# Nanobody substitutions against a clostridial PPC domain

The target was a PPC domain-containing protein from Clostridia.

Target sequence: MLKEYEVKNVYMGRLPYGADLIEELTEIVKEKKIKAGKVTVIGAVKQGVISFYDQEEQEYYDEIFDEKLEIANCTGNISLKDAKPMIHAHISFGNEKGEMFGGHLSSGTIIFAGEYIIEEFAGEPFKRGLDKVTGLTLWE

Starting nanobody, numbered sequentially along its chain: QVQLQESGGGLVQPGGSLRLSCAASGSVSGILSMGWYRQPPGKQREWVATIFKAGITLYADSVKGRFAISRDNAKNTVYLQMNDLKPEDTAVYYCNADKGLDESWGQGTQVTVSS

Folding the sequences together gives this model.
Amino acid sequence: MLKEYEVKNVYMGRLPYGADLIEELTEIVKEKKIKAGKVTVIGAVKQGVISFYDQEEQEYYDEIFDEKLEIANCTGNISLKDAKPMIHAHISFGNEKGEMFGGHLSSGTIIFAGEYIIEEFAGEPFKRGLDKVTGLTLWE
Amino acid sequence: QVQLQESGGGLVQPGGSLRLSCAASGSVSGILSMGWYRQPPGKQREWVATIFKAGITLYADSVKGRFAISRDNAKNTVYLQMNDLKPEDTAVYYCNADKGLDESWGQGTQVTVSS
């Protein structure tokens, strides 16, 4: 299924020092009542956490980087599950040696300095539901 | 697998209070957020509240200011304090735990608000 959107409002701002990246973004999206859109973030973190989905076990596993890292890229979409706003985002971190690590953005990524852009889309949002083949909540 | 056990439902008069509990067990280390959903009679399940691992809480507009979600990390348990209950709050309340795009559900607990 394909949905066509027009861009509505565009929000740019700074994330608070020490905030959890995905949790803070989700709070902003809920407060602004954004139901469909795109999120991008750059900056630096005090600690990074990514998740990886094991396609055979159908389970997520976390990787914790207890170190200071650059946010080289963080991109995600905004949709709904039972009227709850959900951000699905992936993140790429860079360390001081220029090595890159990335995966699904989960809780535990703690902002040192973060700058975001949120593009709100006008139109009917995608809604997530359980996909029995993958075990994931995908757009229906 | 994560197992979720709800408790605390019951019958209450309008304006009253209830406190729901949800204890998580099993593969709990990967849980990123926990929350509550409800299914009113004859309607679709709807989101109520979420508490994230780092402590941020989110509420549906219909319950904001009346309900409070909290957690006890040592017990892997979340609570939903429901105050100023209205007949519209009558529903089966389900506990939910999210791991990325994967999720787990409890069996539900009935809350009935009637005079």
């Amino acid at each position: 299924m394909l949905k066509e959107y027009e861009v509505k409002n565009v929000y740019m701002g700074r994330l608070p020092y020490g905030a959890d990246l995905i949790e803070e973004l989700t709070e902003i999206v809920k407060e602004k009542k954004i139901k469909a859109g795109k999120v991008t973030v750059i900056g630096a973190v005090k600690q990074g956490v990514i998740s990886f989905y094991d396609q055979e076990e159908q389970e997520y596993y976390d990787e914790i980087f207890d170190e200071k890292l650059e946010i080289a890229n963080c991109t995600g979409n905004i949709s709904l599950k039972d009227a709850k706003p959900m951000i699905h985002a992936h993140i790429s971190f860079g360390n001081e040696k220029g090595e890159m690590f990335g995966g699904h953005l989960s809780s535990g990524t703690i902002i040192f300095a973060g700058e975001y852009i949120i593009e709100e889309f006008a139109g009917e949002p995608f809604k997530r539901g359980l996909d029995k083949v993958t075990g994931l909540t995908l757009w229906e | 697998q994560v197992q979720l056990q709800e408790s605390g439902g019951g019958l209450v008069q309008p304006g009253g209070s209830l406190r729901l509990s949800c204890a998580a067990s099993g593969s709990v280390s990967g849980i990123l957020s926990m929350g509550w959903y409800r299914q009113p009679p004859g309607k679709q399940r709807e989101w109520v509240a979420t508490i994230f691992k780092a402590g941020i809480t989110l509420y549906a507009d219909s319950v904001k200011g009346r309900f409070a979600i909290s957690r006890d990390n040592a017990k892997n348990t979340v609570y939903l304090q429901m105050n100023d209950l209205k007949p519209e709050d009558t529903a089966v309340y389900y506990c939910n735990a999210d791991k990325g795009l994967d999720e787990s559900w409890g069996q539900g607990t009935q809350v009935t608000v009637s005079s």

All structures and binding outcomes described here were predicted by computation, and none was measured in an assay.

## CDR2 and the tip of CDR3

The first variant was A54Y/K99S. In CDR2, Ala54 made a backbone hydrogen bond to the target's Glu23, while Lys99 in CDR3 only grazed the target's Tyr60. Predicted binding was on par with the starting design, which remained the current lead. Tyr54 kept the hydrogen bond and lay against the target's Asp20, Glu23, Ser107 and Gly108, and Ser99 stayed peripheral. The added contact brought no evident net benefit.

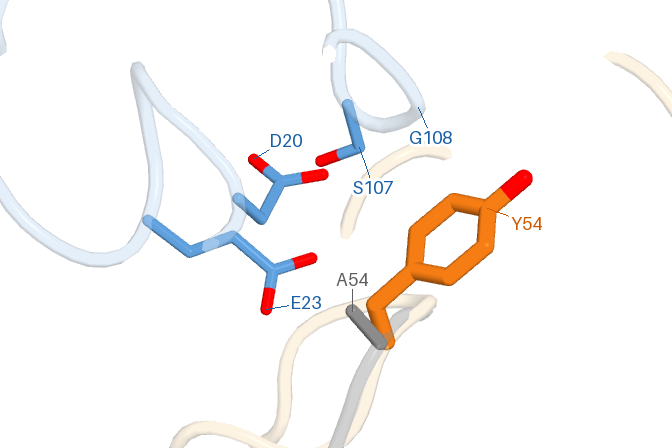
A54Y beside the target's Asp20, Glu23, Ser107 and Gly108, with the old side chain gray, the new one orange and target residues blue. Each close-up shows one of several predicted models, with close polar atoms joined by dashes; the description keeps to bonds found in a majority of the models.

L101V altered a CDR3 leucine that rested on the target's Tyr60, His88 and Leu136 and hydrogen-bonded through its backbone to Tyr60 and Thr137. The variant's predicted affinity fell sharply. No reliable binding geometry emerged, so its contacts could not be read. Valine is shorter and branches next to the backbone, and may have been unable to fill this patch while preserving the hydrogen bonds.

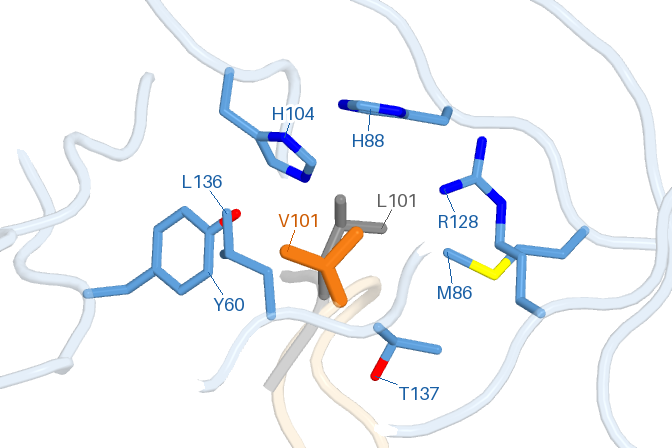
L101V among the target's Tyr60, His88, Leu136 and Thr137.

I56V shortened a CDR2 side chain lying against Glu23 and Glu27 of the target's helix. With it in place, the binder was predicted to outperform the current lead by a wide margin, and the substitution was carried forward. Val56 retained that packing, and both its backbone and that of Gly55 now hydrogen-bonded to Glu23. The smaller side chain probably let the loop settle closer to the carboxylate.

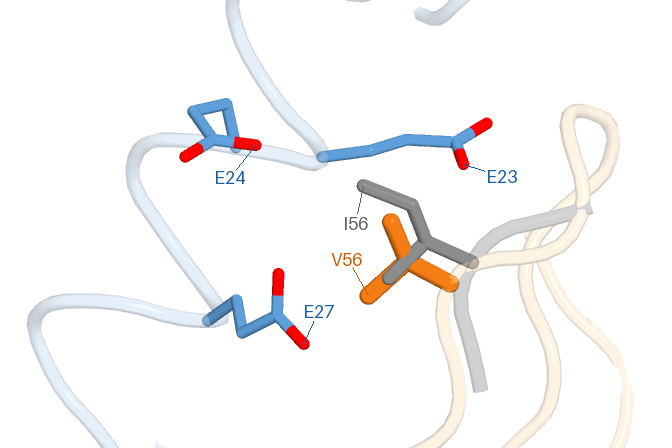
I56V beside the target's Glu23, Glu24 and Glu27.

G100W put a large ring into CDR3 where glycine had scarcely touched the target's Tyr60 and His104. The modelled complex was far less stable. Trp100 contacted the target's Ile22, Tyr60, His88, His104 and Leu105 and hydrogen-bonded to the Leu105 backbone, but binder Trp47 and Val56 lost contacts with the helix. The bulk may have shifted the binder, or the loop may have needed glycine's flexibility.

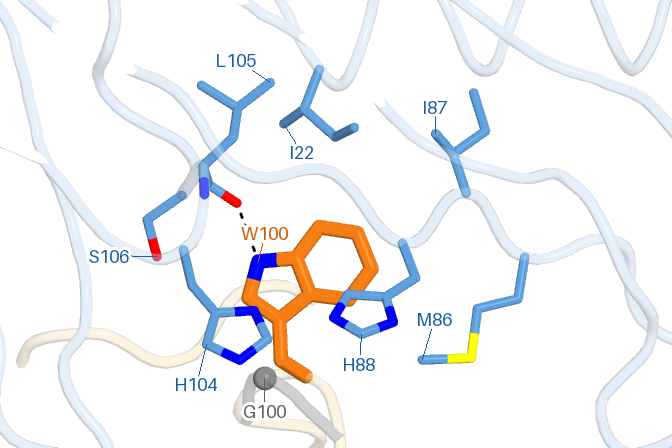
G100W near the target's Ile22, His88, His104 and Leu105.

## The acidic residues of CDR3

D98E lengthened a binder side chain that formed salt bridges with the target's Lys81 and Lys84. This was predicted to make binding tighter, and Glu98 joined Val56 in the current lead. The salt bridges persisted, while binder Thr57 gained a backbone hydrogen bond to the target's Lys30 and binder Leu58 met Thr26 and Lys84, although some other packing was lost. The extra methylene plausibly let the acid reach the lysines from a more comfortable binder position.

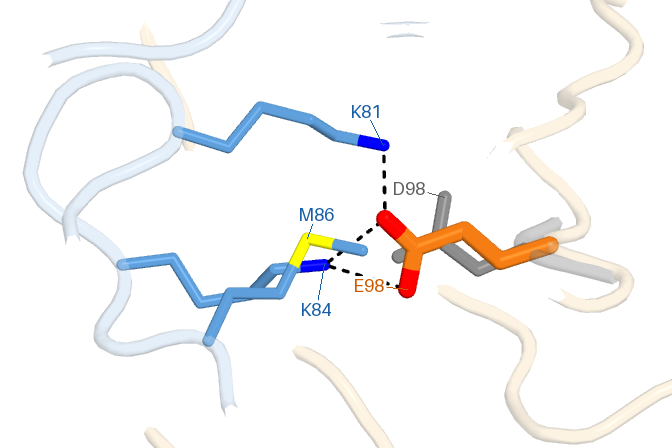
D98E facing the target's Lys81, Lys84 and Met86.

S27Q/E98W replaced that glutamate together with Ser27 in CDR1, which hydrogen-bonded to the target's Glu59. The calculations suggested that the pair weakened binding. The binder adopted a different pose, with Gln27 making no stable contact and Trp98 lying against the target's Ile22, Ser106 and Ser107. Losing the charge that paired with the lysines was a plausible cause, but the effects of the substitutions could not be separated.

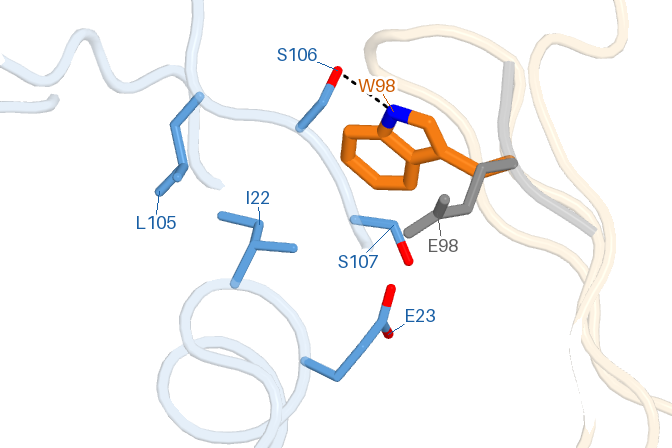
E98W near the target's Ile22, Ser106 and Ser107, with the old binder superimposed on the new pose.

E103R reversed the charge of a binder residue that paired with the target's Lys81 and touched Thr137. The resulting binder was predicted to be looser than the current lead. It again docked differently, with Arg103 forming a salt bridge to the target's Glu23, a hydrogen bond to Ser107 and a contact with Ile22. Repulsion from Lys81 probably disfavored the original arrangement, and the new partners evidently did not compensate.

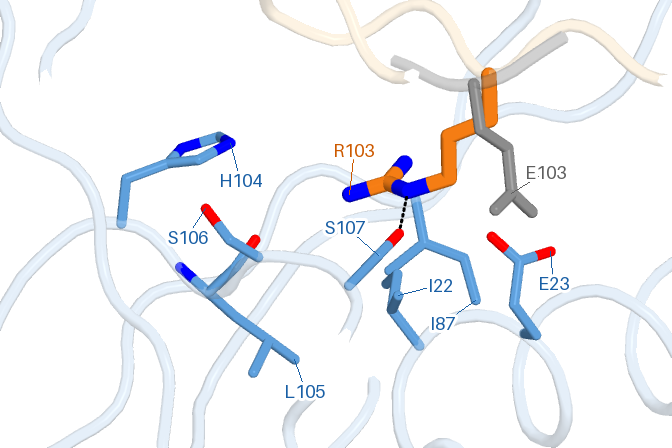
E103R near the target's Ile22, Glu23 and Ser107, with the old binder superimposed on the new pose.

## CDR1, CDR2 and the patch around His88

L32F/L101M changed Leu32 in CDR1, which touched the target's Ser107, and Leu101, now seated on the target's His88, His104 and Leu136. Predicted affinity was maintained, and the current lead stood. Phe32 additionally reached the target's Ile22. Met101 kept the backbone hydrogen bonds and also contacted the target's Tyr60, Met86 and Arg128. Long, flexible and nonpolar, methionine appeared an adequate replacement for leucine, at least alongside Phe32.

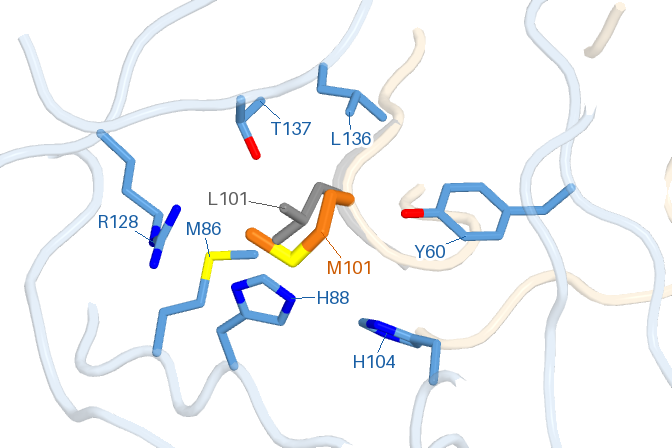
L101M among the target's Tyr60, Met86, His88, His104, Arg128 and Leu136.

G55Y added a ring to a CDR2 glycine whose backbone hydrogen-bonded to the target's Glu23. In the predictions this binder matched the current lead, and it was not adopted. The hydrogen bond survived and neighboring Ala54 gained contact with the target's Asp20 and Glu23, but the ring found no partner. This position seemed to contribute through its main chain.

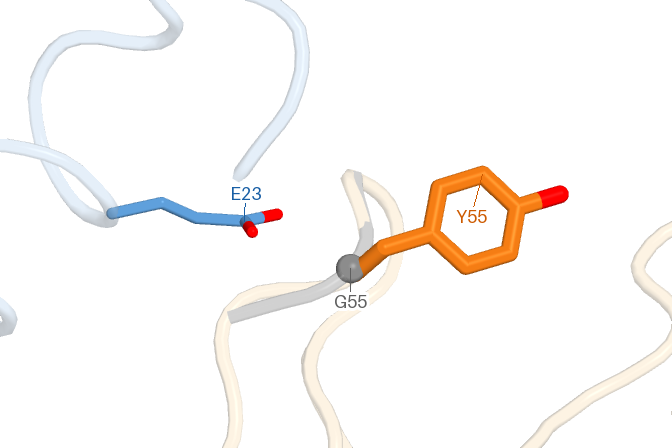
G55Y beside the target's Glu23.

L101H placed a polar ring where the binder's leucine met His88, His104 and Leu136 and hydrogen-bonded to Tyr60 and Thr137 of the target. The complex was computed to be less stable. His101 occupied the same patch and still bonded to Thr137, but the backbone hydrogen bond to Tyr60 disappeared. Considered with valine and methionine, this suggested a preference for a nonpolar side chain with both reach and flexibility.

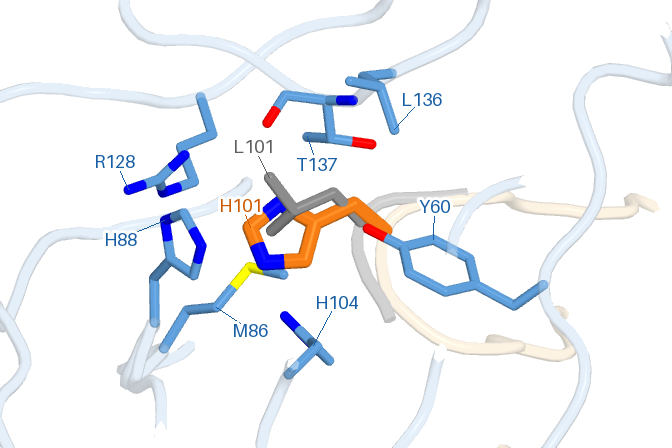
L101H among the target's Tyr60, His88, His104, Leu136 and Thr137.

L32R introduced a positive charge at the CDR1 leucine beside the target's Ser107. The substitution was expected to make binding much weaker. In an altered pose, Arg32 formed a salt bridge with the target's Asp62, hydrogen-bonded to Ser51 and Ser106, and lay against Tyr60. Since phenylalanine had been tolerated in a paired variant, charge seemed a likelier cause than size alone.

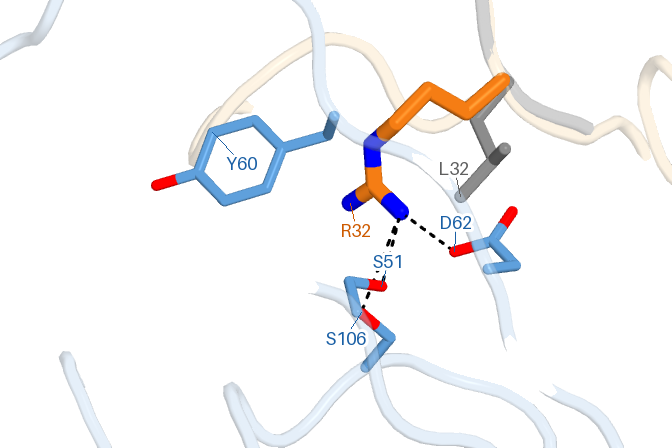
L32R near the target's Ser51, Tyr60, Asp62 and Ser106, with the old binder superimposed on the new pose.

G30L replaced a CDR1 glycine whose backbone hydrogen-bonded to the target's Asp62. The models indicated weaker binding. Leu30 pressed against Asp62 without that bond, and binder Leu101 lost touch with His104, although binder Lys99 gained polar contacts with the target's Ser51, Asp62 and Ser106. Exchanging a hydrogen bond for a hydrocarbon beside a carboxylate was probably unfavorable.

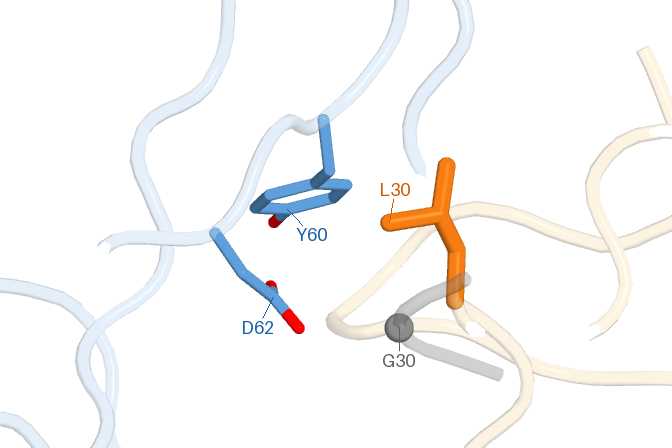
G30L beside the target's Tyr60 and Asp62.

## The lysine pair and neighboring contacts

E98S removed the binder carboxylate that bridged the target's Lys81 and Lys84. Predicted binding was far looser than for the current lead. The pose changed, leaving Ser98 only brushing the target's Ser107. As a single substitution, this supported the inference from the tryptophan variant that an acid at position 98 helped fix the binder's orientation.

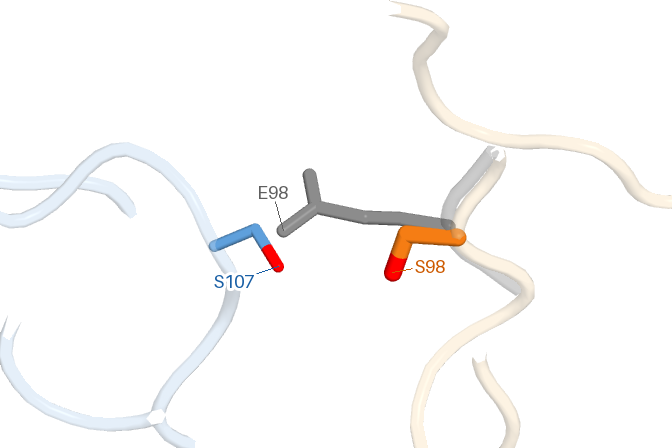
E98S near the target's Ser107, with the old binder superimposed on the new pose.

L32D/E103D changed the binder's Leu32, against the target's Ser107, and shortened Glu103, which contacted Lys81 and Thr137. The variant's predicted affinity increased, and it became the current lead. Asp32 still touched Ser107, while Asp103 kept the salt bridge and packed against Lys81. Framework Trp47 gained contacts with the target's Lys30, Asp82 and Pro85, whereas binder residues 55 to 57 lost backbone hydrogen bonds to the helix. A snugger fit at the lysine may have helped, but neither substitution was tested alone.

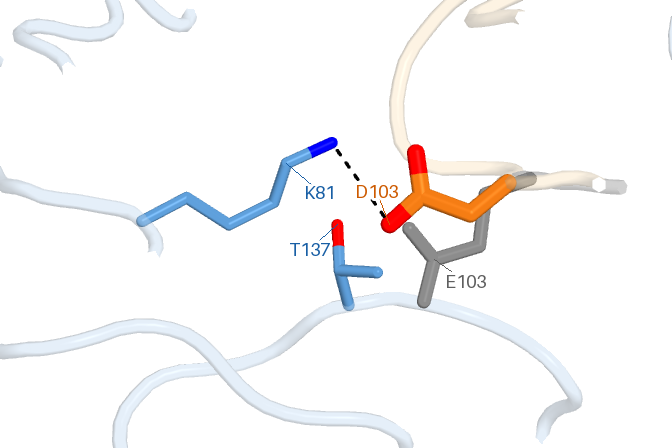
E103D beside the target's Lys81 and Thr137.

G100F replaced the CDR3 glycine that lightly touched the target's Tyr60, Met86 and His104. With it in place, the binder was predicted to fall far short of the current lead. Phe100 lay against the target's Tyr60, His88 and His104, while adjacent Leu101 lost its His88 contact and its backbone hydrogen bond to Tyr60. As with tryptophan, a large ring apparently disturbed the existing fit.

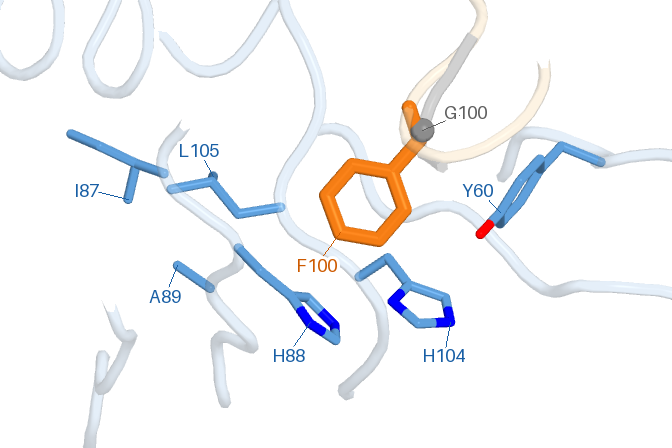
G100F among the target's Tyr60, His88 and His104.

## What the target favored

The best design carried L32D/I56V/D98E/E103D. Its interface was modelled with confidence, and it was predicted to bind far better than the starting nanobody.

Final sequence: QVQLQESGGGLVQPGGSLRLSCAASGSVSGIDSMGWYRQPPGKQREWVATIFKAGVTLYADSVKGRFAISRDNAKNTVYLQMNDLKPEDTAVYYCNAEKGLDDSWGQGTQVTVSS

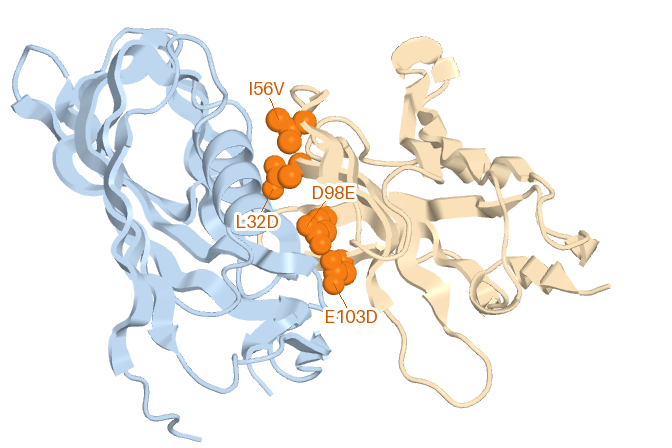
The final complex, with the target pale blue, the binder pale orange and side chains that differ from the start as orange spheres.

The predictions favored acids facing the target's Lys81 and Lys84, with glutamate at binder position 98 and aspartate or glutamate at 103. They favored leucine, or possibly methionine, at 101, covering the target's His88 and Leu136 with its backbone bonded to Tyr60 and Thr137. Along the target's helix, the compact Val56 was preferred, in a loop that offered backbone hydrogen bonds to Glu23. Framework Tyr37, Arg45, Trp47 and Asp61 also contacted the target around Asp82 and Lys30, but were never varied.

The predictions argued against large rings in place of binder Gly100, leucine in place of Gly30, valine or histidine at 101, arginine at 32 or 103, and loss of the acid at 98. Tyrosine at 54 or 55 brought no evident gain. Throughout, small adjustments that preserved charge pairing and loop fit fared better in the models than bulky side chains that added contacts.